User: An arginine on a loop of a bacterial acyl-CoA thioesterase meets a pair of aspartates from a 72-residue minibinder. What else makes up this interface?

Target sequence: MKSPIYSHKIKTRYAETDKMGFIHHSVYLIYLEEARTLLWESIGYPYYKMEEEGYFVVVLSTNLEYKKPSFYGDILRIDILKIEDNGITFDYYYSIYNETKNYLSVFAKTRHAFLNSEKKLIRIPKNINEIVKKFI

Starting binder: GPLTPEERAERRRIALQAARQFSELVDALLAELVANGVKPEDVELSDEDSDALQAKGNAMLGKADVDHLPRH

Folding the sequences together gives this model.
Amino acid sequence: MKSPIYSHKIKTRYAETDKMGFIHHSVYLIYLEEARTLLWESIGYPYYKMEEEGYFVVVLSTNLEYKKPSFYGDILRIDILKIEDNGITFDYYYSIYNETKNYLSVFAKTRHAFLNSEKKLIRIPKNINEIVKKFI
Amino acid sequence: GPLTPEERAERRRIALQAARQFSELVDALLAELVANGVKPEDVELSDEDSDALQAKGNAMLGKADVDHLPRH
């Protein structure tokens, strides 16, 4: 079994819950974005550096499968499992594991593309493509 | 002047539709490669296919205000 590309833990907050005490379904999107941000920071190539070089990332789609709910005060582990890079788009695959309750909470997929400074779709820049290939 | 809430919502809808259409084209081409024997883990678009998708994507997204697409 492969280790995840990147992993971090968060403790859920009361403000993130809905009336039923479940972590609101939209909050998981924030956890996914945070994981991507932290991954690229850990590599030494944060989003702001990409943007200084004229490379801008957009999200084309997200898909979440809610397996079991999480609650206020739970410890969640967000794993980026793999990145599939086809040269024009790249897809992240995630799991969110509830460590407090010992179950898989969410599976997720997001798809991204790059724009240049003229807001035109470009191929994934070669240097970024090479970094992504190391994590497949 | 600044966009009304209704105008912003319409521009966002158009941008999301363009992103969906582009993503569907990418998926269709990737599926064709798999159907022709490329292993899913090895799928990589040729330069020709990537150029074609880039051109089509810009045609689709160029009609939309990409500032309304989610970032990062």

Advisor: That arginine is the target's R123, paired with D47 and D51 of the binder's second helix. The first helix lies against target L60, T89 and R111, the connecting loop meets target N86, and the tail runs along target V57 to V59. All structures and binding changes here come from computation, with nothing measured at the bench. Each mutant is compared with the baseline, the best binder so far.

User: Does A19M strengthen or weaken the complex?

Advisor: It does neither in the prediction, so the baseline stays. In the first helix, methionine rests on target L60 just as alanine does. Binder F22 picks up target I88, without evident benefit.

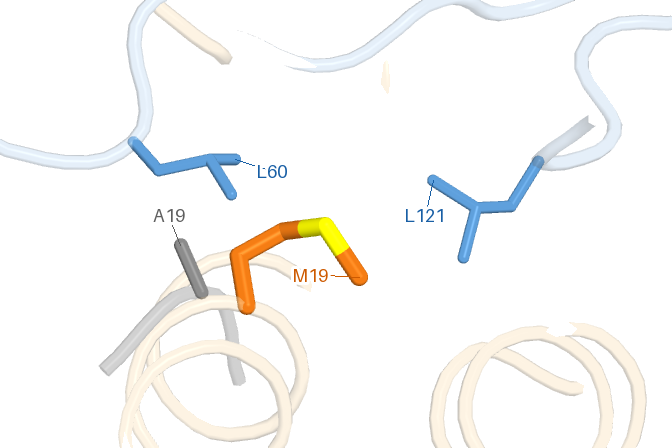
A19M near target L60 and L121, with the old side chain gray, the new one orange and target residues blue. The close-ups each come from a single predicted structure, whose polar contacts are dashed; the text goes by what most predictions agree on, which may be fewer bonds.

User: Judge the L45R/D47Y mutant: does binding drop?

Advisor: Yes, predicted binding drops sharply, and no reliable pose emerges. In the baseline, loop residue L45 touches target N86 and I88 and hydrogen-bonds to N86 backbone to backbone, while D47 pairs with target R123. Adding a positive charge and removing a negative one near that arginine may both hurt.

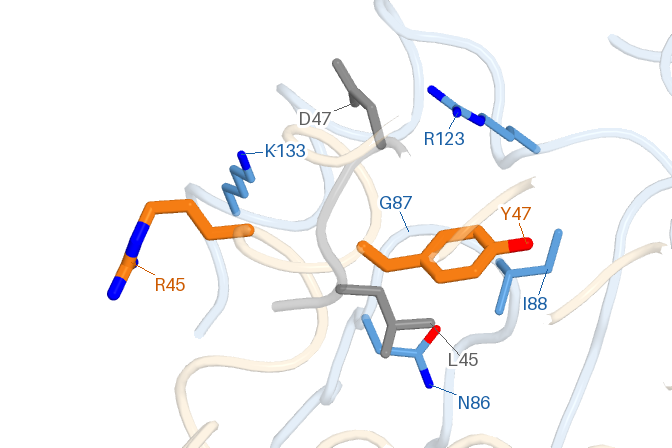
L45R/D47Y overlaid on the baseline pose, near target N86, I88 and R123.

User: Comment on whether D27K favours or disfavours binding.

Advisor: It strongly disfavours predicted binding, leaving the binder's placement uncertain. D27 in the first helix forms a salt bridge with target R111, so lysine probably turns attraction into repulsion.

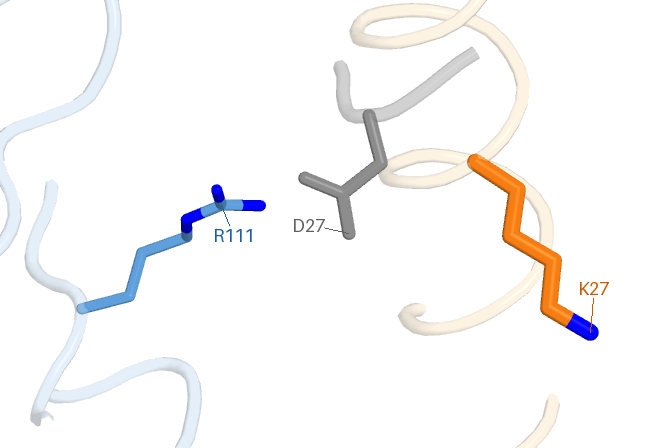
D27K overlaid on the baseline pose, beside target R111.

User: Does D27S/S50D make the complex stronger or weaker?

Advisor: Much weaker in the prediction, again without a dependable pose. Serine cannot keep the salt bridge to target R111, and S50, which lies against target R123, becomes another acid beside binder D47 and D51. Crowded negative charge could be the trouble, but this pair cannot separate the effects.

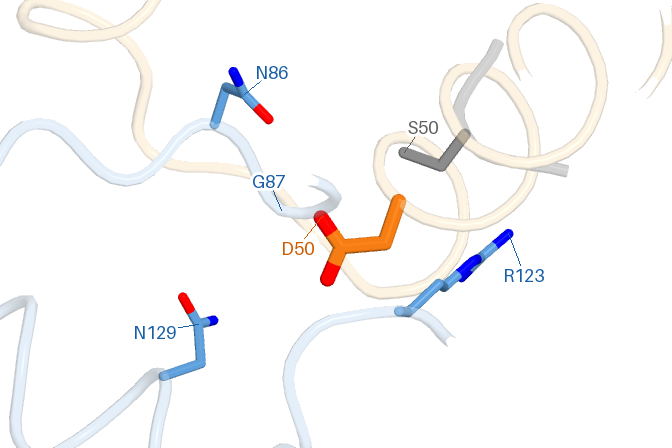
S50D overlaid on the baseline pose, near target N86, G87 and R123.

User: With A19M/E44K, does binding fall?

Advisor: No, predicted binding climbs, and this becomes the baseline. In the connecting loop, E44 pairs with target K133, whereas K44 pairs with target D85 and lies against N86 and G87. M19 now reaches target L121 as well as L60. Since A19M alone is neutral, the lysine probably drives the gain, perhaps with the methionine's help.

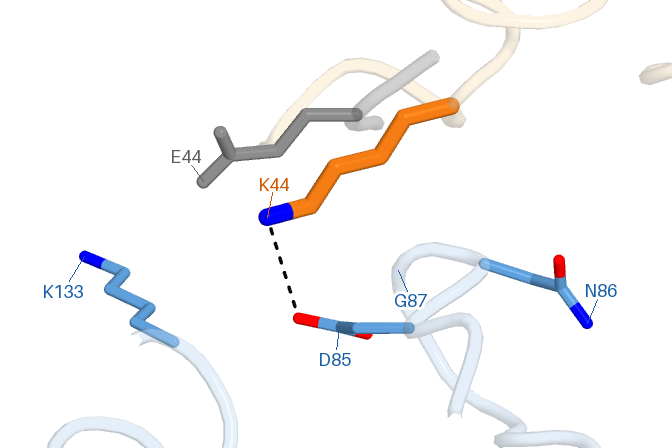
E44K among target D85, N86, G87 and K133.

User: Is F22Y/G57A/R71E favourable or unfavourable?

Advisor: Very unfavourable, by prediction. F22 sits among target L60, I88, T89 and L121; tyrosine loses T89 and brings a hydroxyl to a largely nonpolar patch. Position 57 only grazes target L121 either way. In the tail, E71 puts a negative charge near target E51. The hydroxyl and the repulsion are both plausible causes.

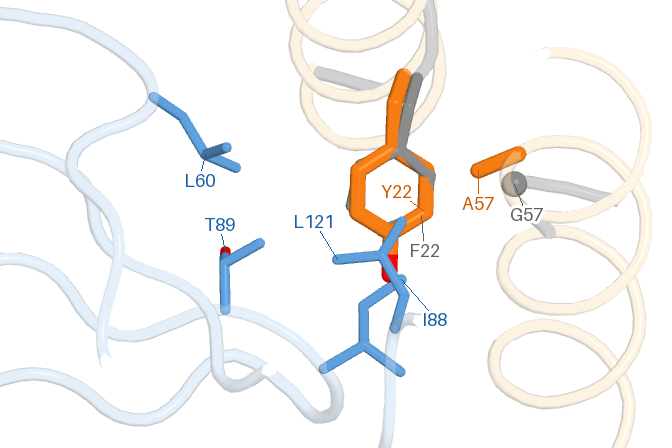
F22Y and G57A near target L60, I88, T89 and L121.

User: Does R71H alone strengthen or weaken the complex?

Advisor: Neither, as modelled, and R71 stays. The arginine only brushes the target around E51, while histidine settles against target V58. Arginine is apparently not essential here.

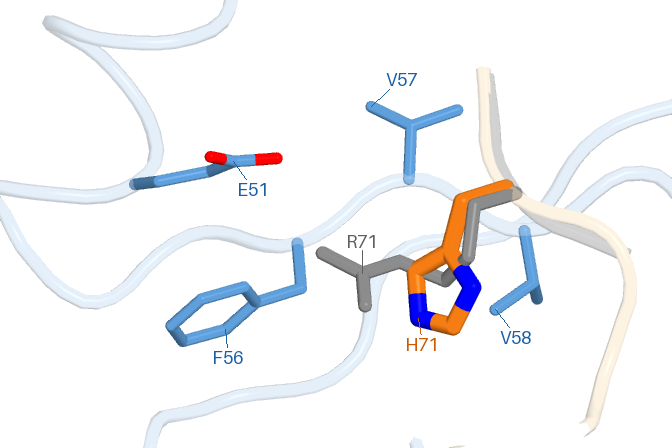
R71H near target E51, F56, V57 and V58.

User: Judge M19A/K44E/G62A: is binding reduced?

Advisor: Yes, it is predicted to drop. A19 loses target L121, and E44 gives up the salt bridge to target D85. Loop position 62 goes from grazing target K120 to no lasting contact. The result fits a useful role for K44, although the other replacements may contribute.

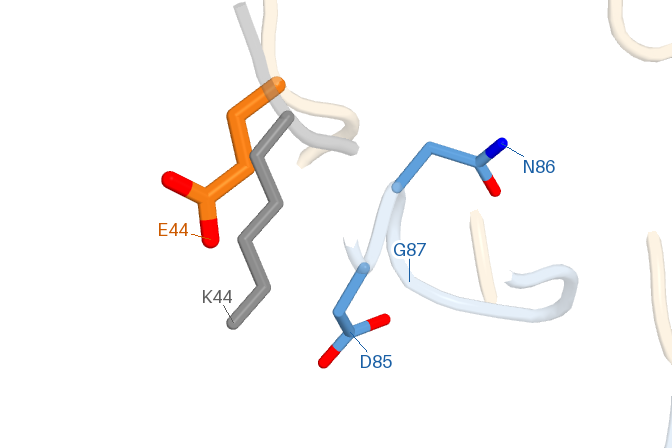
K44E beside target D85, N86 and G87.

User: Comment on L45D: does it favour binding?

Advisor: It heavily disfavours predicted binding, and no trustworthy pose is found. L45 lies against target N86 and shares a backbone hydrogen bond with it. Aspartate removes that nonpolar surface and brings a negative charge near target D85, which may unseat the loop.

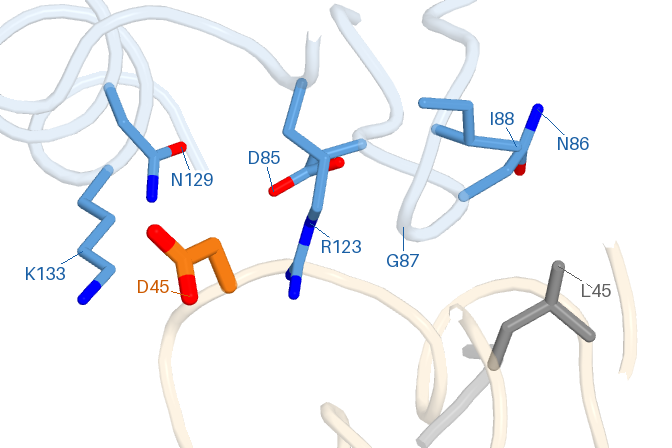
L45D overlaid on the baseline pose, near target D85, N86, G87 and I88.

User: Does L45K/Q54M/L61I strengthen or weaken the complex?

Advisor: It weakens the modelled complex. K45 loses target N86 and only skims R123. In the second helix, M54 keeps target I88, L121 and I122 and adds R123, but lacks glutamine's hydrogen bond to the L121 backbone. I61 touches target L121 as leucine does. Losing L45 is a reasonable suspect, though it is not isolated here.

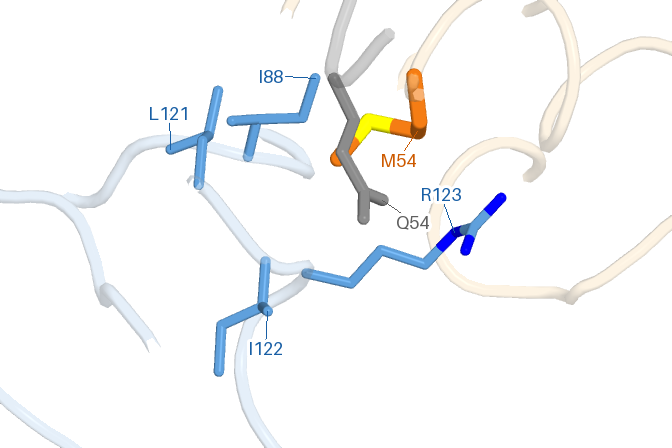
Q54M among target I88, L121, I122 and R123.

User: Does binding drop with V38A?

Advisor: No, predicted binding holds steady, and V38 is kept. Neither side chain at this loop position makes lasting contact with the target.

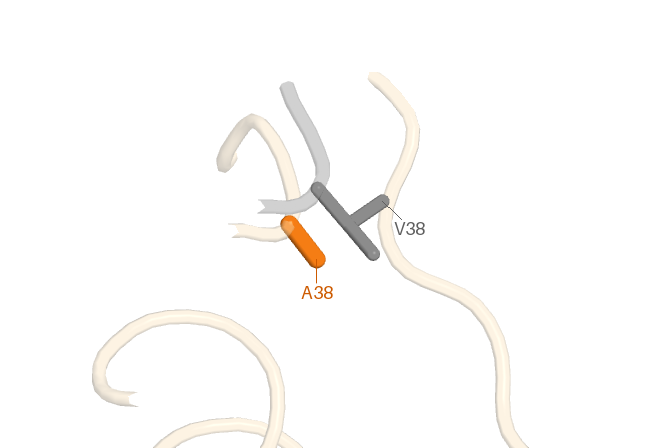
V38A, with no target residue near enough to draw.

User: Does F22M/Q54N favour or disfavour binding?

Advisor: It greatly disfavours predicted binding, and the pose becomes unreliable. Methionine replaces a rigid ring on the patch around target L60 and L121 with a flexible chain. Asparagine is shorter than glutamine and less suited to a helix, so it may sit poorly by target L121 and I122. Either could be responsible.

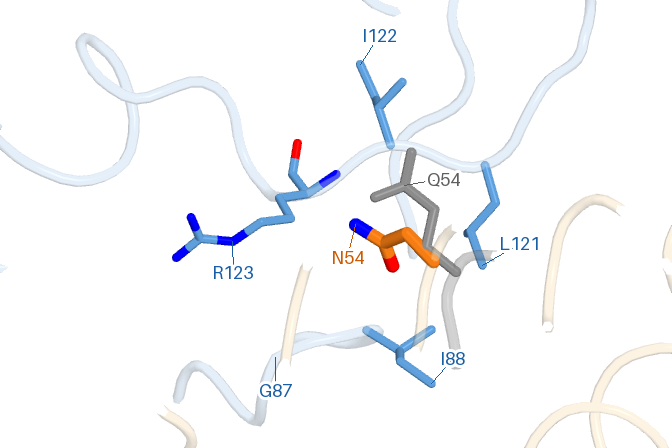
Q54N near target I88, L121, I122 and R123.

User: Is the complex stronger or weaker with F22L/S50Y/H72W?

Advisor: Weaker, in the prediction. L22 keeps target I88 and L121 but loses L60 and T89. Y50 touches target G87 and R123, as serine does. At the tail's end, W72 spreads onto target T37 and W40 but loses histidine's hydrogen bond to target E51. The bridge from binder K44 to target D85 also disappears, so the added bulk may shift the binder.

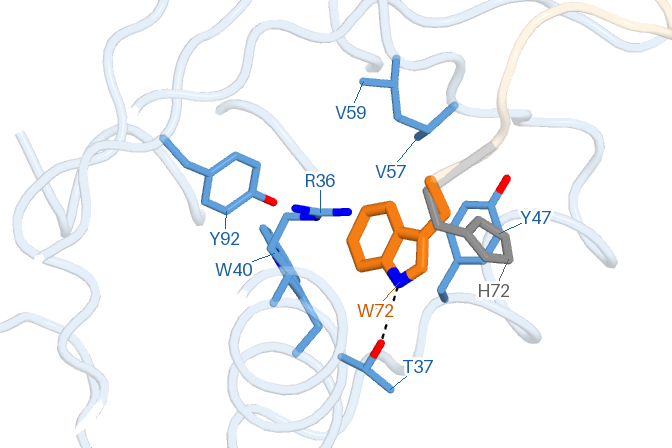
H72W among target R36, T37, W40, Y47 and V57.

User: Judge G57F: does binding decline?

Advisor: No, it is expected to stay level, and G57 remains. Even phenylalanine only grazes target L121 from this spot in the second helix. A few contacts elsewhere fade at no apparent cost.

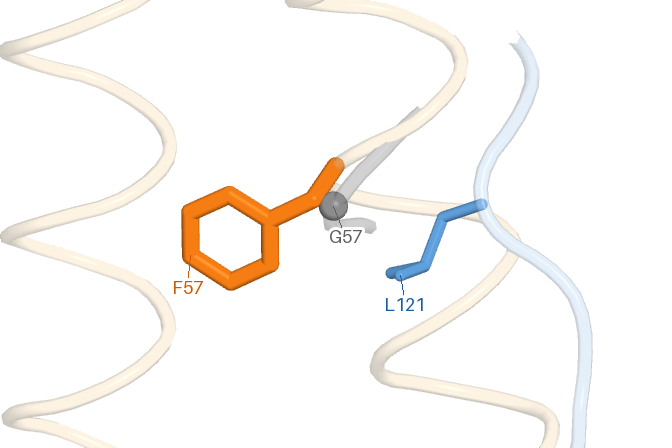
G57F beside target L121.

User: Comment on whether L16R helps or hinders binding.

Advisor: It helps predicted binding and joins the baseline. Neither residue at this first-helix position keeps contact with the target. The backbone of binder H72 gains a hydrogen bond to target Y47, but the contacts do not explain how L16R brings the improvement.

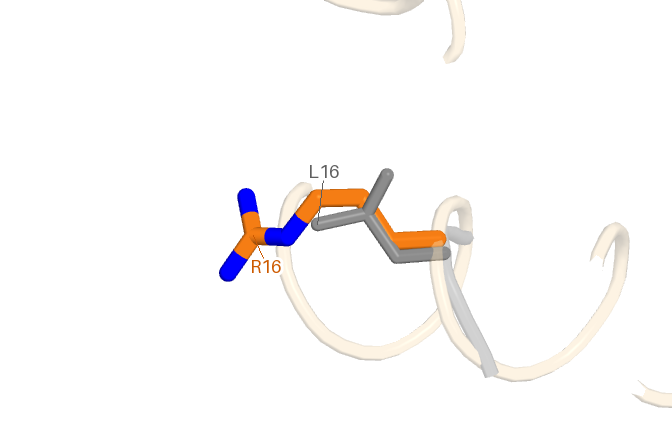
L16R, with no target residue close enough to show.

User: Does L45M/D47F strengthen or weaken the complex?

Advisor: It weakens the computed complex greatly. M45 loses both the packing and the backbone hydrogen bond with target N86. F47 lies against target R123 but cannot form aspartate's salt bridge. Nonpolar bulk seems a poor substitute for these interactions, though their shares are unknown.

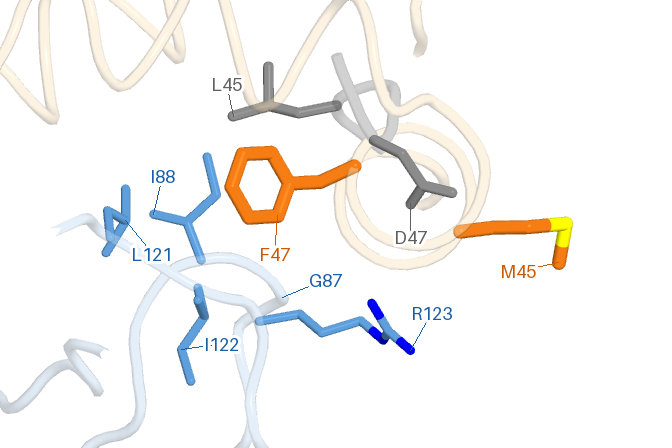
L45M/D47F near target G87, I88, L121 and R123, with the baseline binder overlaid on the mutant's pose.

User: With Q54A/H72Q, does binding drop?

Advisor: No, it holds steady in the prediction, and the baseline is unchanged. A54 still touches target L121 and I122 but loses I88 and the hydrogen bond to the L121 backbone, so that bond appears dispensable here. Q72 reproduces histidine's contacts, including the hydrogen bond to target E51 and backbone bonds to target R36, Y47 and V57.

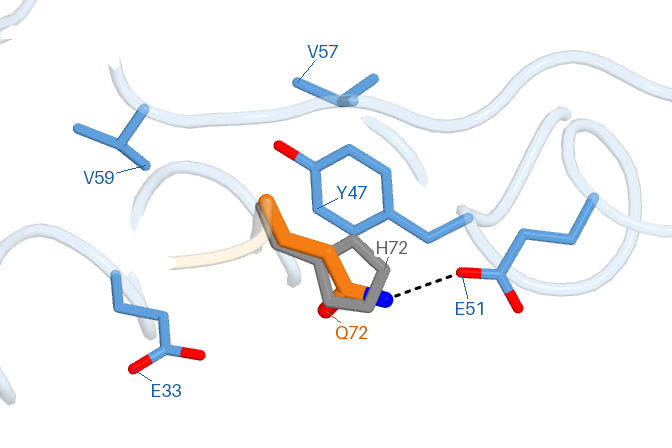
H72Q near target Y47, E51, V57 and V59.

User: Does L30N/Q54I/P70F favour or disfavour binding?

Advisor: It markedly disfavours predicted binding. In the first helix, L30 rests on target N86, which asparagine hardly reaches. I54 keeps glutamine's packing without its hydrogen bond. In the tail, F70 loses proline's packing and backbone hydrogen bond with target V59. Since the Q54A mutant tolerates losing that glutamine's bond, positions 30 and 70 are likelier causes, though branched isoleucine may also fit poorly.

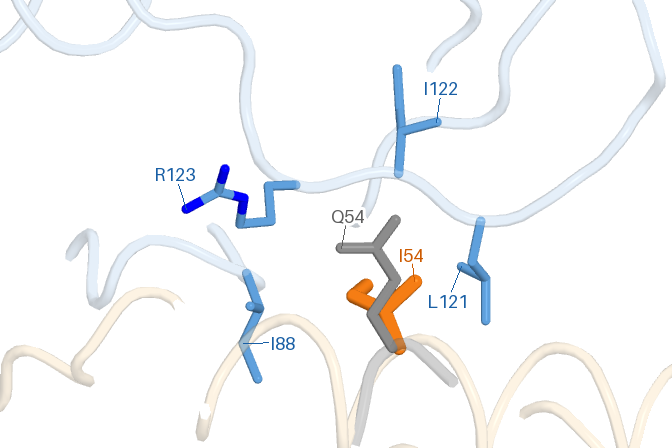
Q54I among target I88, L121, I122 and R123.

User: Does F22L/D27S/S50A strengthen or weaken the complex?

Advisor: It strengthens the predicted complex and becomes the baseline. L22 keeps target T89 and L121 while releasing L60 and I88. S27 hydrogen-bonds to target R111 in place of the salt bridge, and A50 keeps target G87 and R123. No replacement can take sole credit. F22L and D27S each appear earlier in weaker mutants, alongside tyrosine or aspartate at position 50, which suggests that a small, neutral residue suits that spot.

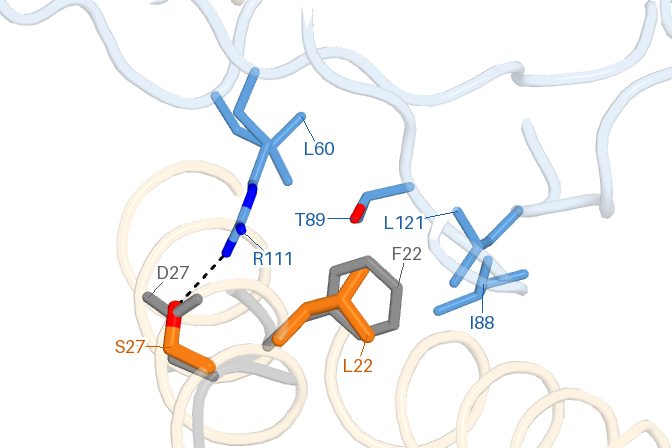
F22L and D27S near target L60, I88, T89, R111 and L121.

User: Which binder is best overall?

Advisor: This latest one, carrying L16R/A19M/F22L/D27S/E44K/S50A. It is predicted to bind far better than the start, and its interface is modelled with confidence.

Final binder: GPLTPEERAERRRIARQAMRQLSELVSALLAELVANGVKPEDVKLSDEDADALQAKGNAMLGKADVDHLPRH

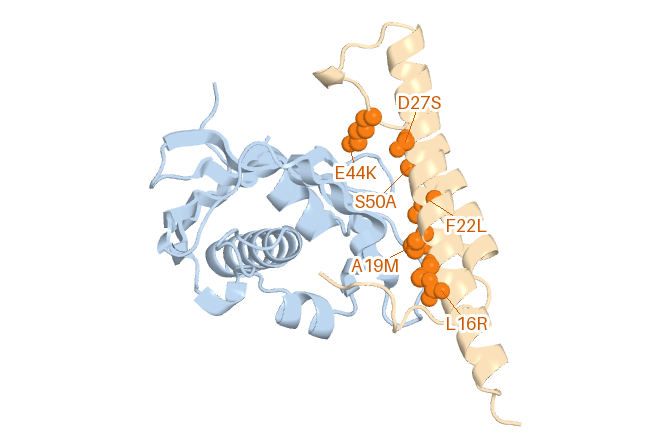
The final complex, with the target pale blue, the binder pale orange and side chains that differ from the start as orange spheres.

User: What does this target want from a binder?

Advisor: The predictions favour lysine at binder position 44, facing target D85, and leucine at 45, against target N86. Every mutant replacing L45 fares worse, though only aspartate is tried alone. Near target R123, they favour keeping D47 and D51, the latter never varied, with a small, neutral residue at 50. Target R111 accepts aspartate or serine at 27, while lysine there is best avoided.

The patch around target T89 and L121 takes phenylalanine or leucine at 22, and glutamine or alanine serves at 54. L30 and P70 seem worth keeping, as does a hydrogen-bonding histidine or glutamine at 72 for target E51. Arginine at 16 is favoured for unclear reasons. On the evidence of combined replacements, the predictions also caution against an acid at 71, acid or bulk at 50, and aromatics at 47.